Engineer: How can a nanobody grip a site that mixes greasy side chains, strand backbone and charged loop residues? The target is a bacterial EVE domain-containing protein.

Target sequence: MVSEGDLVLVYYQDQPAVYARIEYIDPDIKKDWYQVTLQLLTIPSQTVTWILRASYIDGAPFTMGGKAMHLEEVKRITRQEKNKEEKPSKKTQGHGGKVIPFKKN

Starting nanobody, numbered sequentially along the chain: QVQLVESGGGLVQPGGSLRLSCAASGFTLSNYEMIWVRQAPGKGPEWIAYIFLFGIETRDDSTKGRFTISRDNAKNTLYLQMTSLKPEDTALYYCARAAGADEPYDYRGPGTQVTVSS

Analyst: It has to cover the nonpolar surface while giving polar groups partners. All structures and binding changes here are computed from modelled interfaces, not measured.

Engineer: The starting design is our reference. What about p.Tyr50Pro in CDR2 with p.Gly100Ala and p.Ala101Val in CDR3?

Analyst: Predicted binding is weaker. The pose shifts, and binder Ala100 takes over Ala101's place against target Trp33, Tyr56 and Phe62. Target Lys67 loses its packing with binder Tyr50 and its salt bridge to Glu57. No single substitution can be blamed.

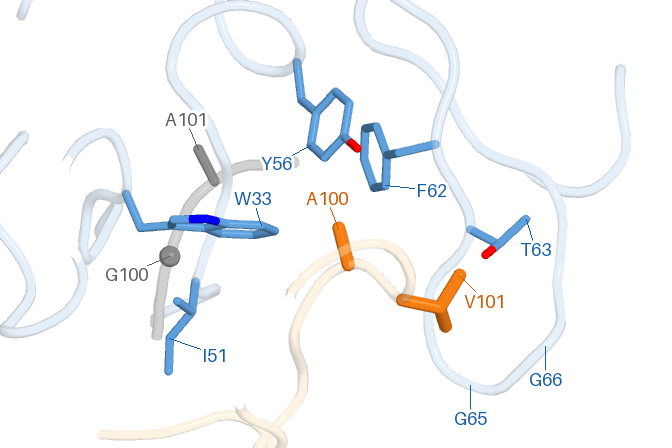
Substitutions p.Ala101Val and p.Gly100Ala, old binder overlaid on the new pose, with old side chains gray, new ones orange and target residues, including Trp33 and Thr63, blue. Only one of the repeated predictions is pictured each time, with dashes for its possible hydrogen bonds; the text follows the consensus of the predictions, so the two can differ.

Engineer: And p.Ala101Phe alone?

Analyst: It is far less likely to bind, by the model, and has no reliable pose. Binder Ala101 nestles against three target aromatics while its backbone hydrogen-bonds to target Ile51, so a ring probably cannot fit.

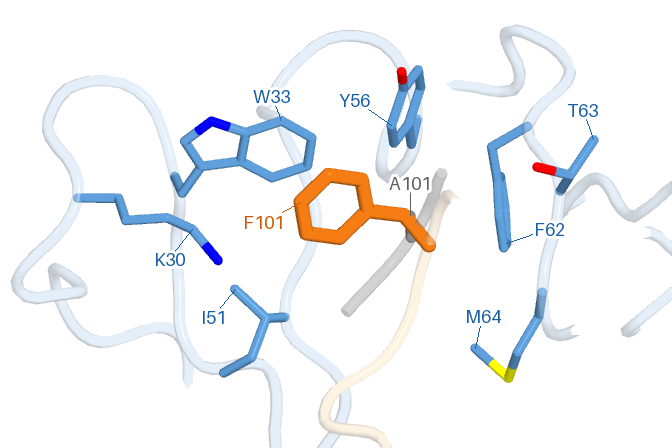
Substitution p.Ala101Phe with target Trp33, Tyr56 and Phe62.

Engineer: What does p.Phe52Asp do in CDR2?

Analyst: Predicted affinity decreases sharply. The original ring rests against target Trp50, whereas this candidate cannot be placed confidently. Burying a carboxylate there is probably costly.

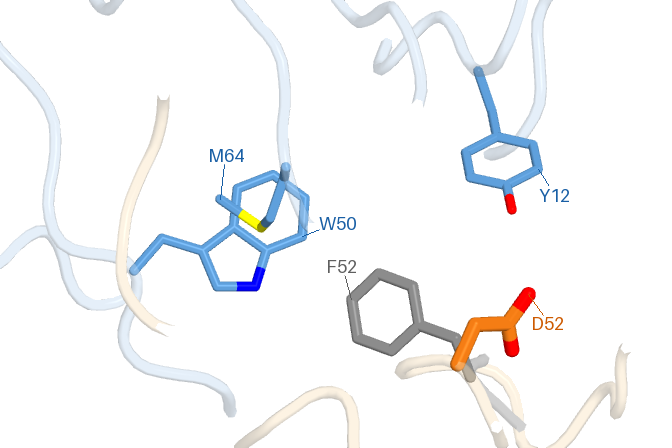
Substitution p.Phe52Asp with target Tyr12, Trp50 and Met64.

Engineer: How about p.Glu33Gln in CDR1?

Analyst: Predicted binding is about the same, so the reference stays. The glutamate only grazes target Met64 and Gly65; the amide hydrogen-bonds to target Tyr12 without evident benefit.

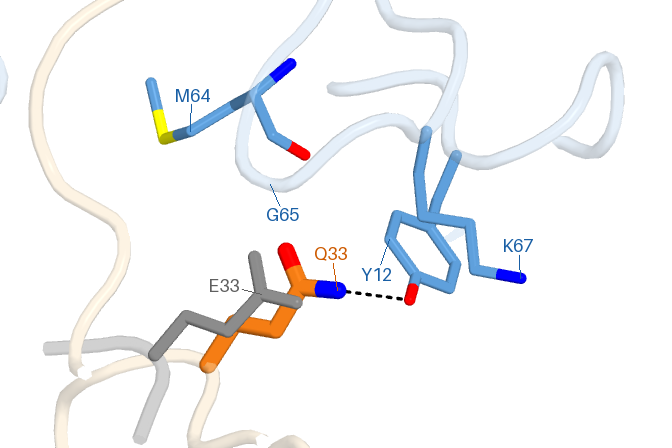
Substitution p.Glu33Gln with target Tyr12, Met64 and Gly65.

Engineer: And p.Leu53His in CDR2?

Analyst: This is a better predicted binder and becomes the reference. Histidine keeps leucine's contact with target Leu40 and adds Gln46 and Val48, perhaps because a polar ring suits that partly polar patch. Binder Glu33 and Glu57 also gain hydrogen bonds to target Trp50 and Tyr12, respectively.

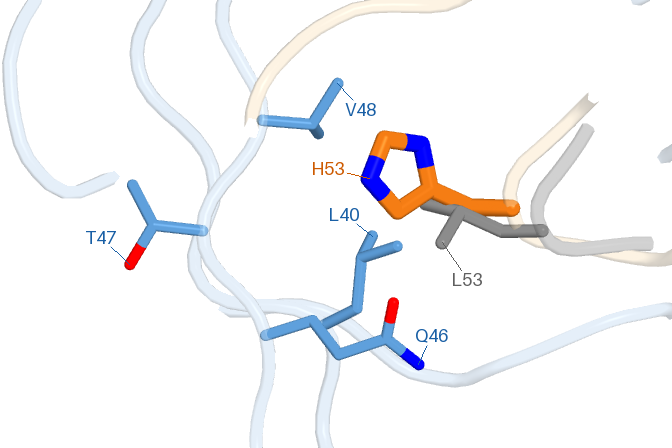
Substitution p.Leu53His with target Leu40, Gln46 and Val48.

Engineer: Suppose we combine p.Asn31Gln, p.Phe54Tyr and p.Glu103Asp, one in each CDR?

Analyst: Predicted affinity decreases, and the pose moves. Binder Phe54 contacts target Val10, Tyr12, Ala17, Val18, Trp50 and Met69; tyrosine retains only Ala17 and Val18. The shorter binder Asp103 loses the salt bridge to target Lys30, while Gln31 preserves a backbone bond. A hydroxyl in a greasy pocket and reduced reach are both plausible causes.

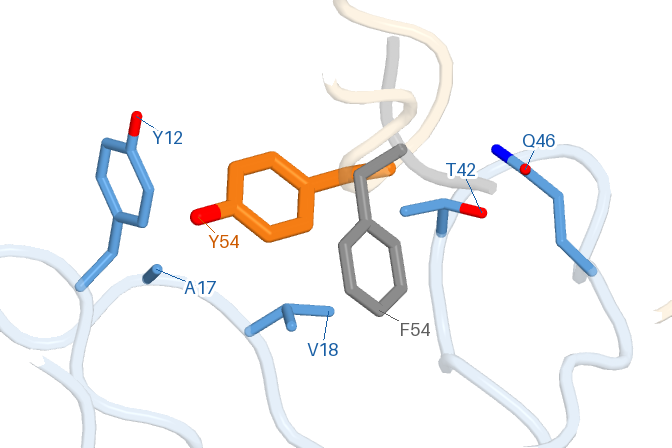
Substitution p.Phe54Tyr, old binder overlaid on the new pose, with target Tyr12, Ala17 and Val18.

Engineer: What about p.Asn31Phe?

Analyst: It makes a poorer predicted binder. The backbone bond to target Thr49 persists and the ring meets target Thr47, but binder Ala99 stops packing against target Ile51. The contacts don't clearly explain the decline.

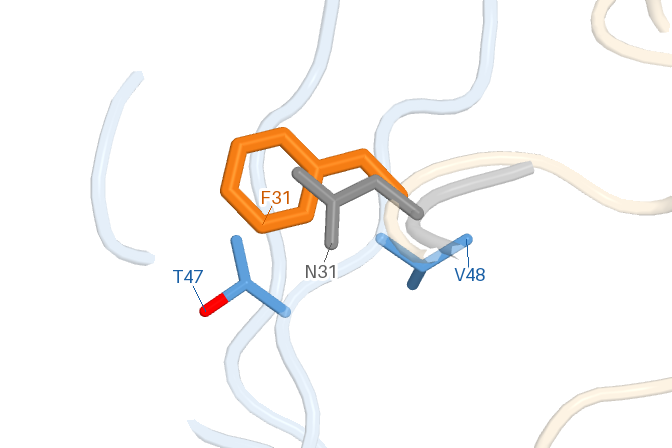
Substitution p.Asn31Phe with target Thr47 and Val48.

Engineer: And p.Phe52His?

Analyst: Predicted binding is much weaker. In this reference, phenylalanine lies against target Tyr12 and Met69. Histidine adds a hydrogen bond to Tyr12 but leaves Met69, and binder Trp47 and Glu103 lose their interactions with target Lys67 and Lys30. Those losses may outweigh the new bond.

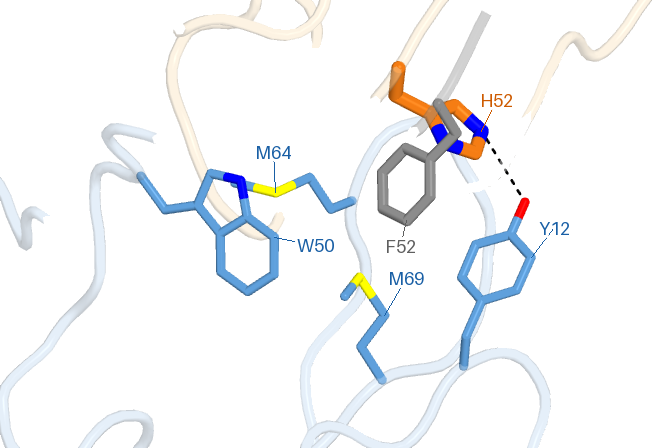
Substitution p.Phe52His with target Tyr12, Trp50 and Met69.

Engineer: What happens with p.Asn31Phe, p.Phe52His and p.Gly100Arg together?

Analyst: Predicted affinity increases, and all three enter the reference. Where glycine hardly reached the target, arginine forms a salt bridge with target Asp28 and lies along Lys30, Trp33 and Ile51, despite the lysine's like charge. The other substitutions each hurt alone, suggesting that arginine compensates, though it isn't isolated here.

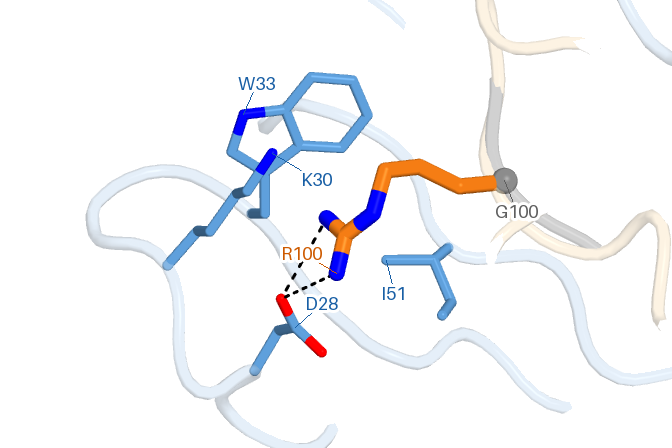
Substitution p.Gly100Arg with target Asp28, Lys30, Trp33 and Ile51.

Engineer: From there, p.Ser30Asn, p.Phe31Asp and p.Arg100Gly?

Analyst: By the model, this candidate is much less likely to bind. No dependable pose emerges. Binder Ser30 only skimmed target Thr47, but the ring against that threonine and the arginine bridging to target Asp28 are both removed. Their shares cannot be separated.

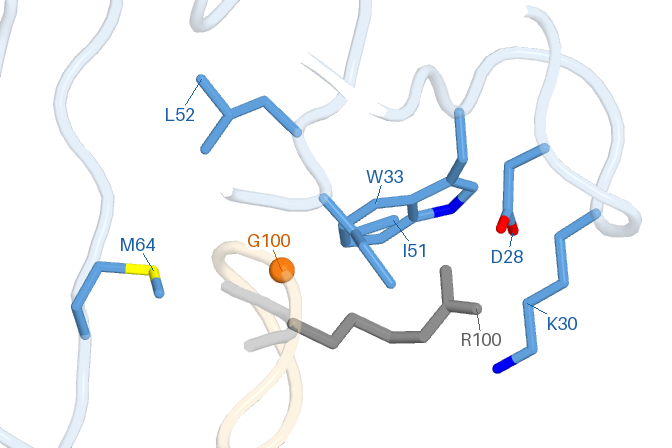
Substitution p.Arg100Gly, overlaid on the earlier design's pose, with target Asp28, Lys30 and Trp33.

Engineer: How does p.Ala98Ile fare in CDR3?

Analyst: Predicted affinity is essentially unchanged, so alanine stays. Isoleucine settles against target Met64, which alanine merely brushed, and Gly65. Binder His53 loses its hydrogen bond to target Thr47, possibly offsetting that.

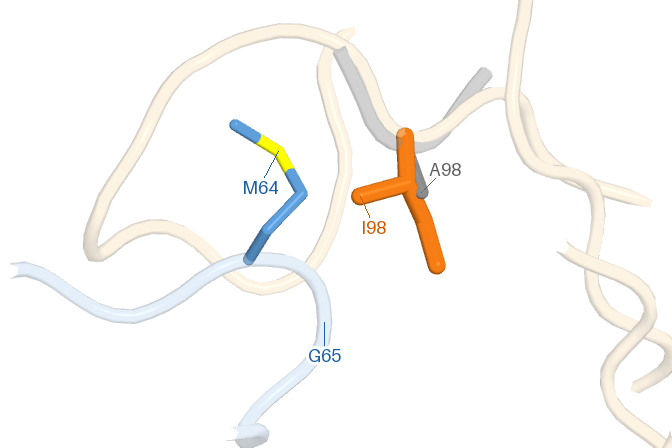
Substitution p.Ala98Ile with target Met64 and Gly65.

Engineer: Consider p.Glu33Gln, p.Ala99Pro and p.Arg100Ser.

Analyst: That is a far poorer predicted binder. Proline preserves alanine's backbone bond and packing with target Ile51. However, glutamine drops the hydrogen bond to target Trp50, and serine keeps only Ile51 among arginine's partners. Losing arginine may matter most, but this combination cannot establish that.

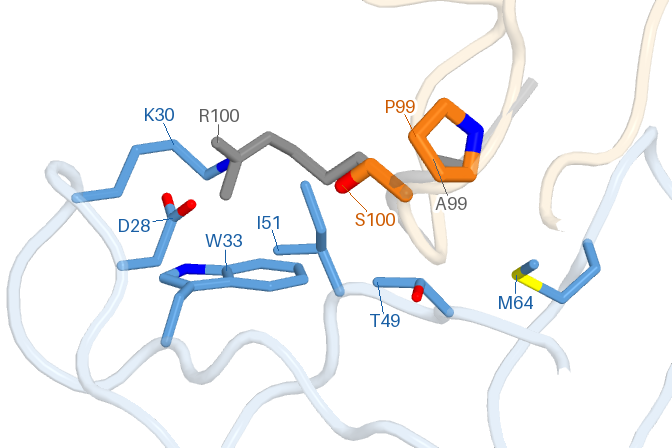
Substitutions p.Arg100Ser and p.Ala99Pro with target Asp28, Trp33 and Ile51.

Engineer: What about p.Tyr105Phe in CDR3?

Analyst: Predicted binding holds level, and the reference stands. Neither ring makes lasting contact with the target, so the hydroxyl seems unimportant there.

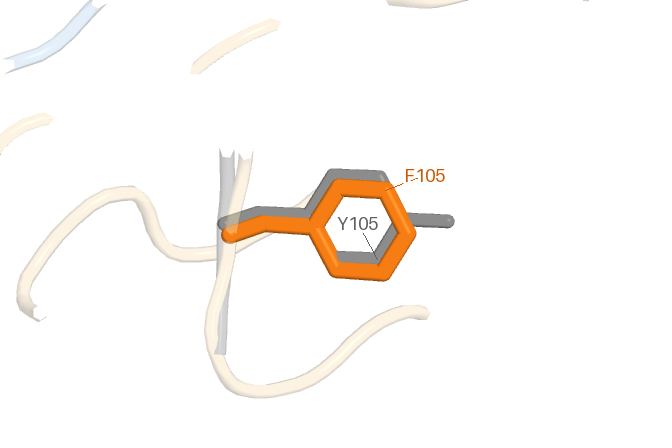
Substitution p.Tyr105Phe, with no target residue close enough to draw.

Engineer: And p.Thr58Ser in CDR2?

Analyst: It is about as likely to bind, by the model, and isn't kept. With or without the methyl group, this residue has no stable target partner.

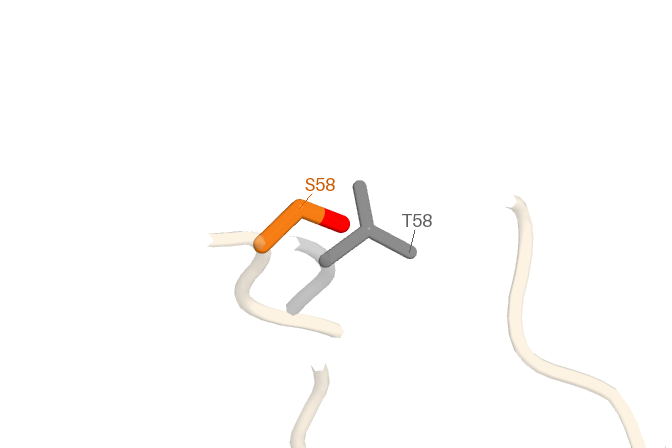
Substitution p.Thr58Ser, with no target residue within drawing range.

Engineer: What does p.Arg100Ser do alone?

Analyst: Predicted affinity decreases steeply. Serine hydrogen-bonds to target Lys30 and still touches Ile51, but gives up the Asp28 salt bridge and Trp33 packing. This isolates arginine's importance, probably a matter of both length and charge.

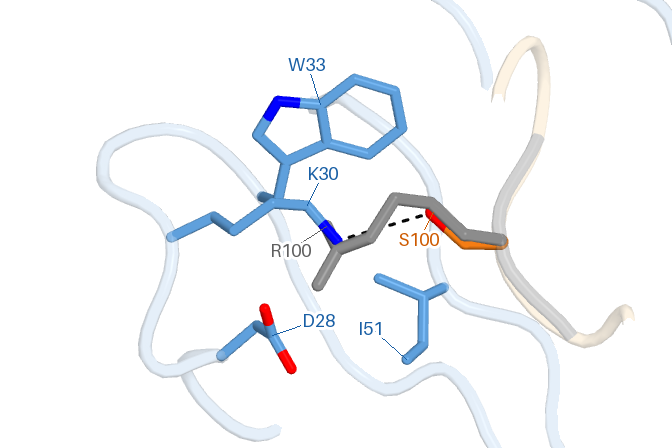
Substitution p.Arg100Ser with target Asp28, Lys30, Trp33 and Ile51.

Engineer: And p.Glu33Ala?

Analyst: Predicted binding is stronger, making this the reference. Glutamate's hydrogen bond to target Trp50 disappears and alanine makes no persistent contact, so contacts alone don't explain it. Perhaps stripping water from the carboxylate costs more than its bond repays.

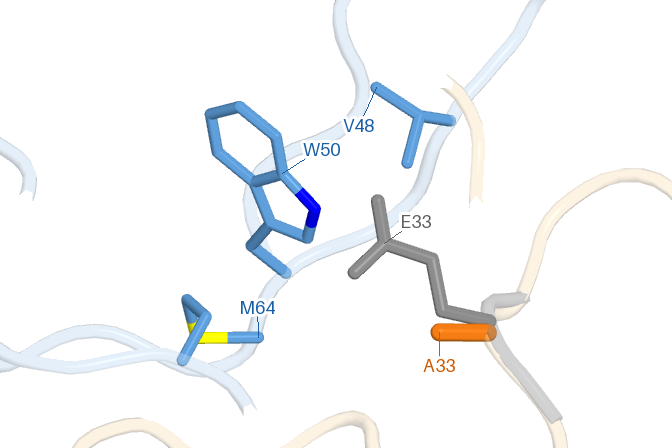
Substitution p.Glu33Ala with target Val48, Trp50 and Met64.

Engineer: How about p.His53Leu?

Analyst: The candidate is less likely to bind, by the model. Leucine touches target Trp50 instead of Leu40, Gln46 and Val48, and cannot make histidine's hydrogen bond to the Thr47 backbone. Binder Phe31 also loses its backbone bond to target Thr49, so histidine may help seat CDR1.

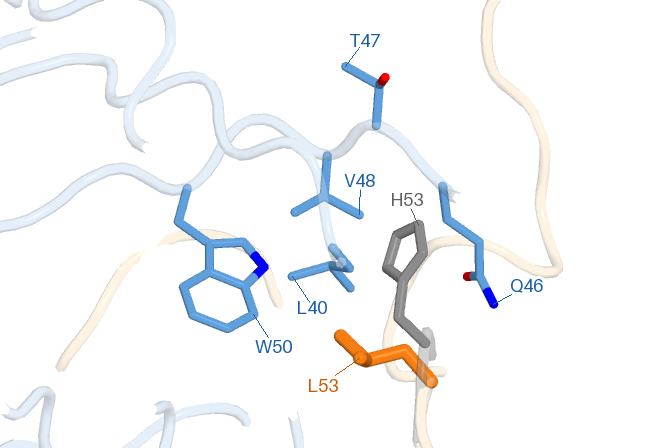
Substitution p.His53Leu with target Leu40, Gln46, Val48 and Trp50.

Engineer: And p.Arg100His?

Analyst: Predicted binding is weaker. Histidine retains packing against target Lys30, Trp33 and Ile51 and hydrogen-bonds to Lys30, but lacks the bridge to Asp28. Binder Glu103 loses its salt bridge too. The retained packing may explain why histidine costs less than serine.

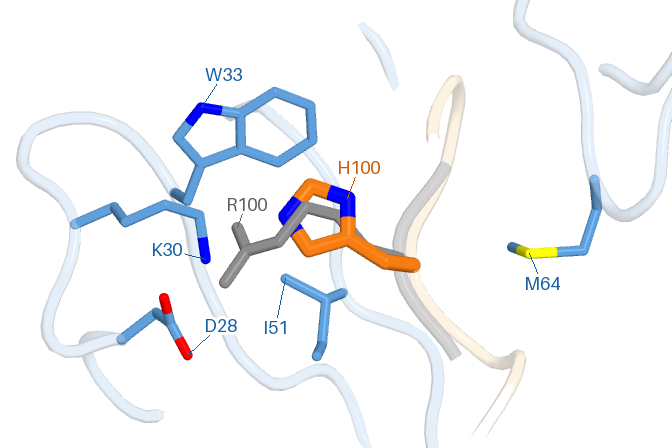
Substitution p.Arg100His with target Asp28, Lys30, Trp33 and Ile51.

Engineer: Which design is best overall?

Analyst: The one carrying p.Asn31Phe, p.Glu33Ala, p.Phe52His, p.Leu53His and p.Gly100Arg. It is a far better predicted binder than the start, with a confidently modelled interface.

Final sequence: QVQLVESGGGLVQPGGSLRLSCAASGFTLSFYAMIWVRQAPGKGPEWIAYIHHFGIETRDDSTKGRFTISRDNAKNTLYLQMTSLKPEDTALYYCARAARADEPYDYRGPGTQVTVSS

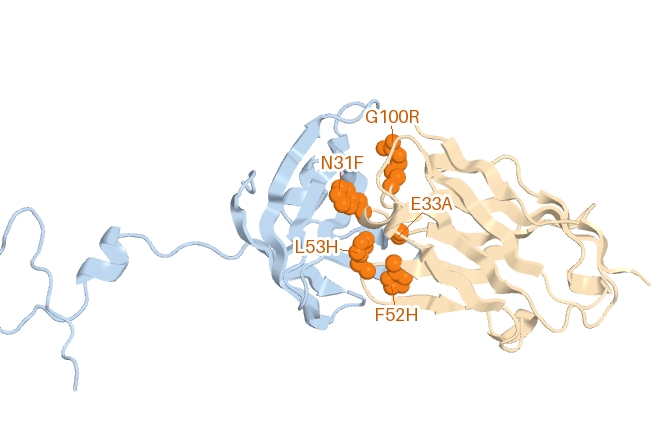
The final complex, target pale blue and binder pale orange, with side chains that differ from the start as orange spheres.

Engineer: So what does this target want from a binder?

Analyst: In CDR3, the predictions favor backbone bonds from Ala99 and Ala101 to target Ile51, a small side chain at 101, and a long, positive Arg100 reaching target Asp28. Alongside them, binder Asp102 hydrogen-bonds to target Tyr56 and Thr63, and binder Glu103 pairs with target Lys30.

In CDR2, they favor a polar ring at 53, with Phe54 in the hydrophobic pocket and Glu57 pairing with target Lys67. In CDR1, small Ala33 is preferred to glutamate. Binder Phe31 and His52 come through only in combination, so neither counts as a gain itself.

The predictions argue against bulk at binder position 101, an acid at 52, leucine at 53 and shorter replacements for Arg100. An extra hydrogen bond alone is no reason to expect stronger binding.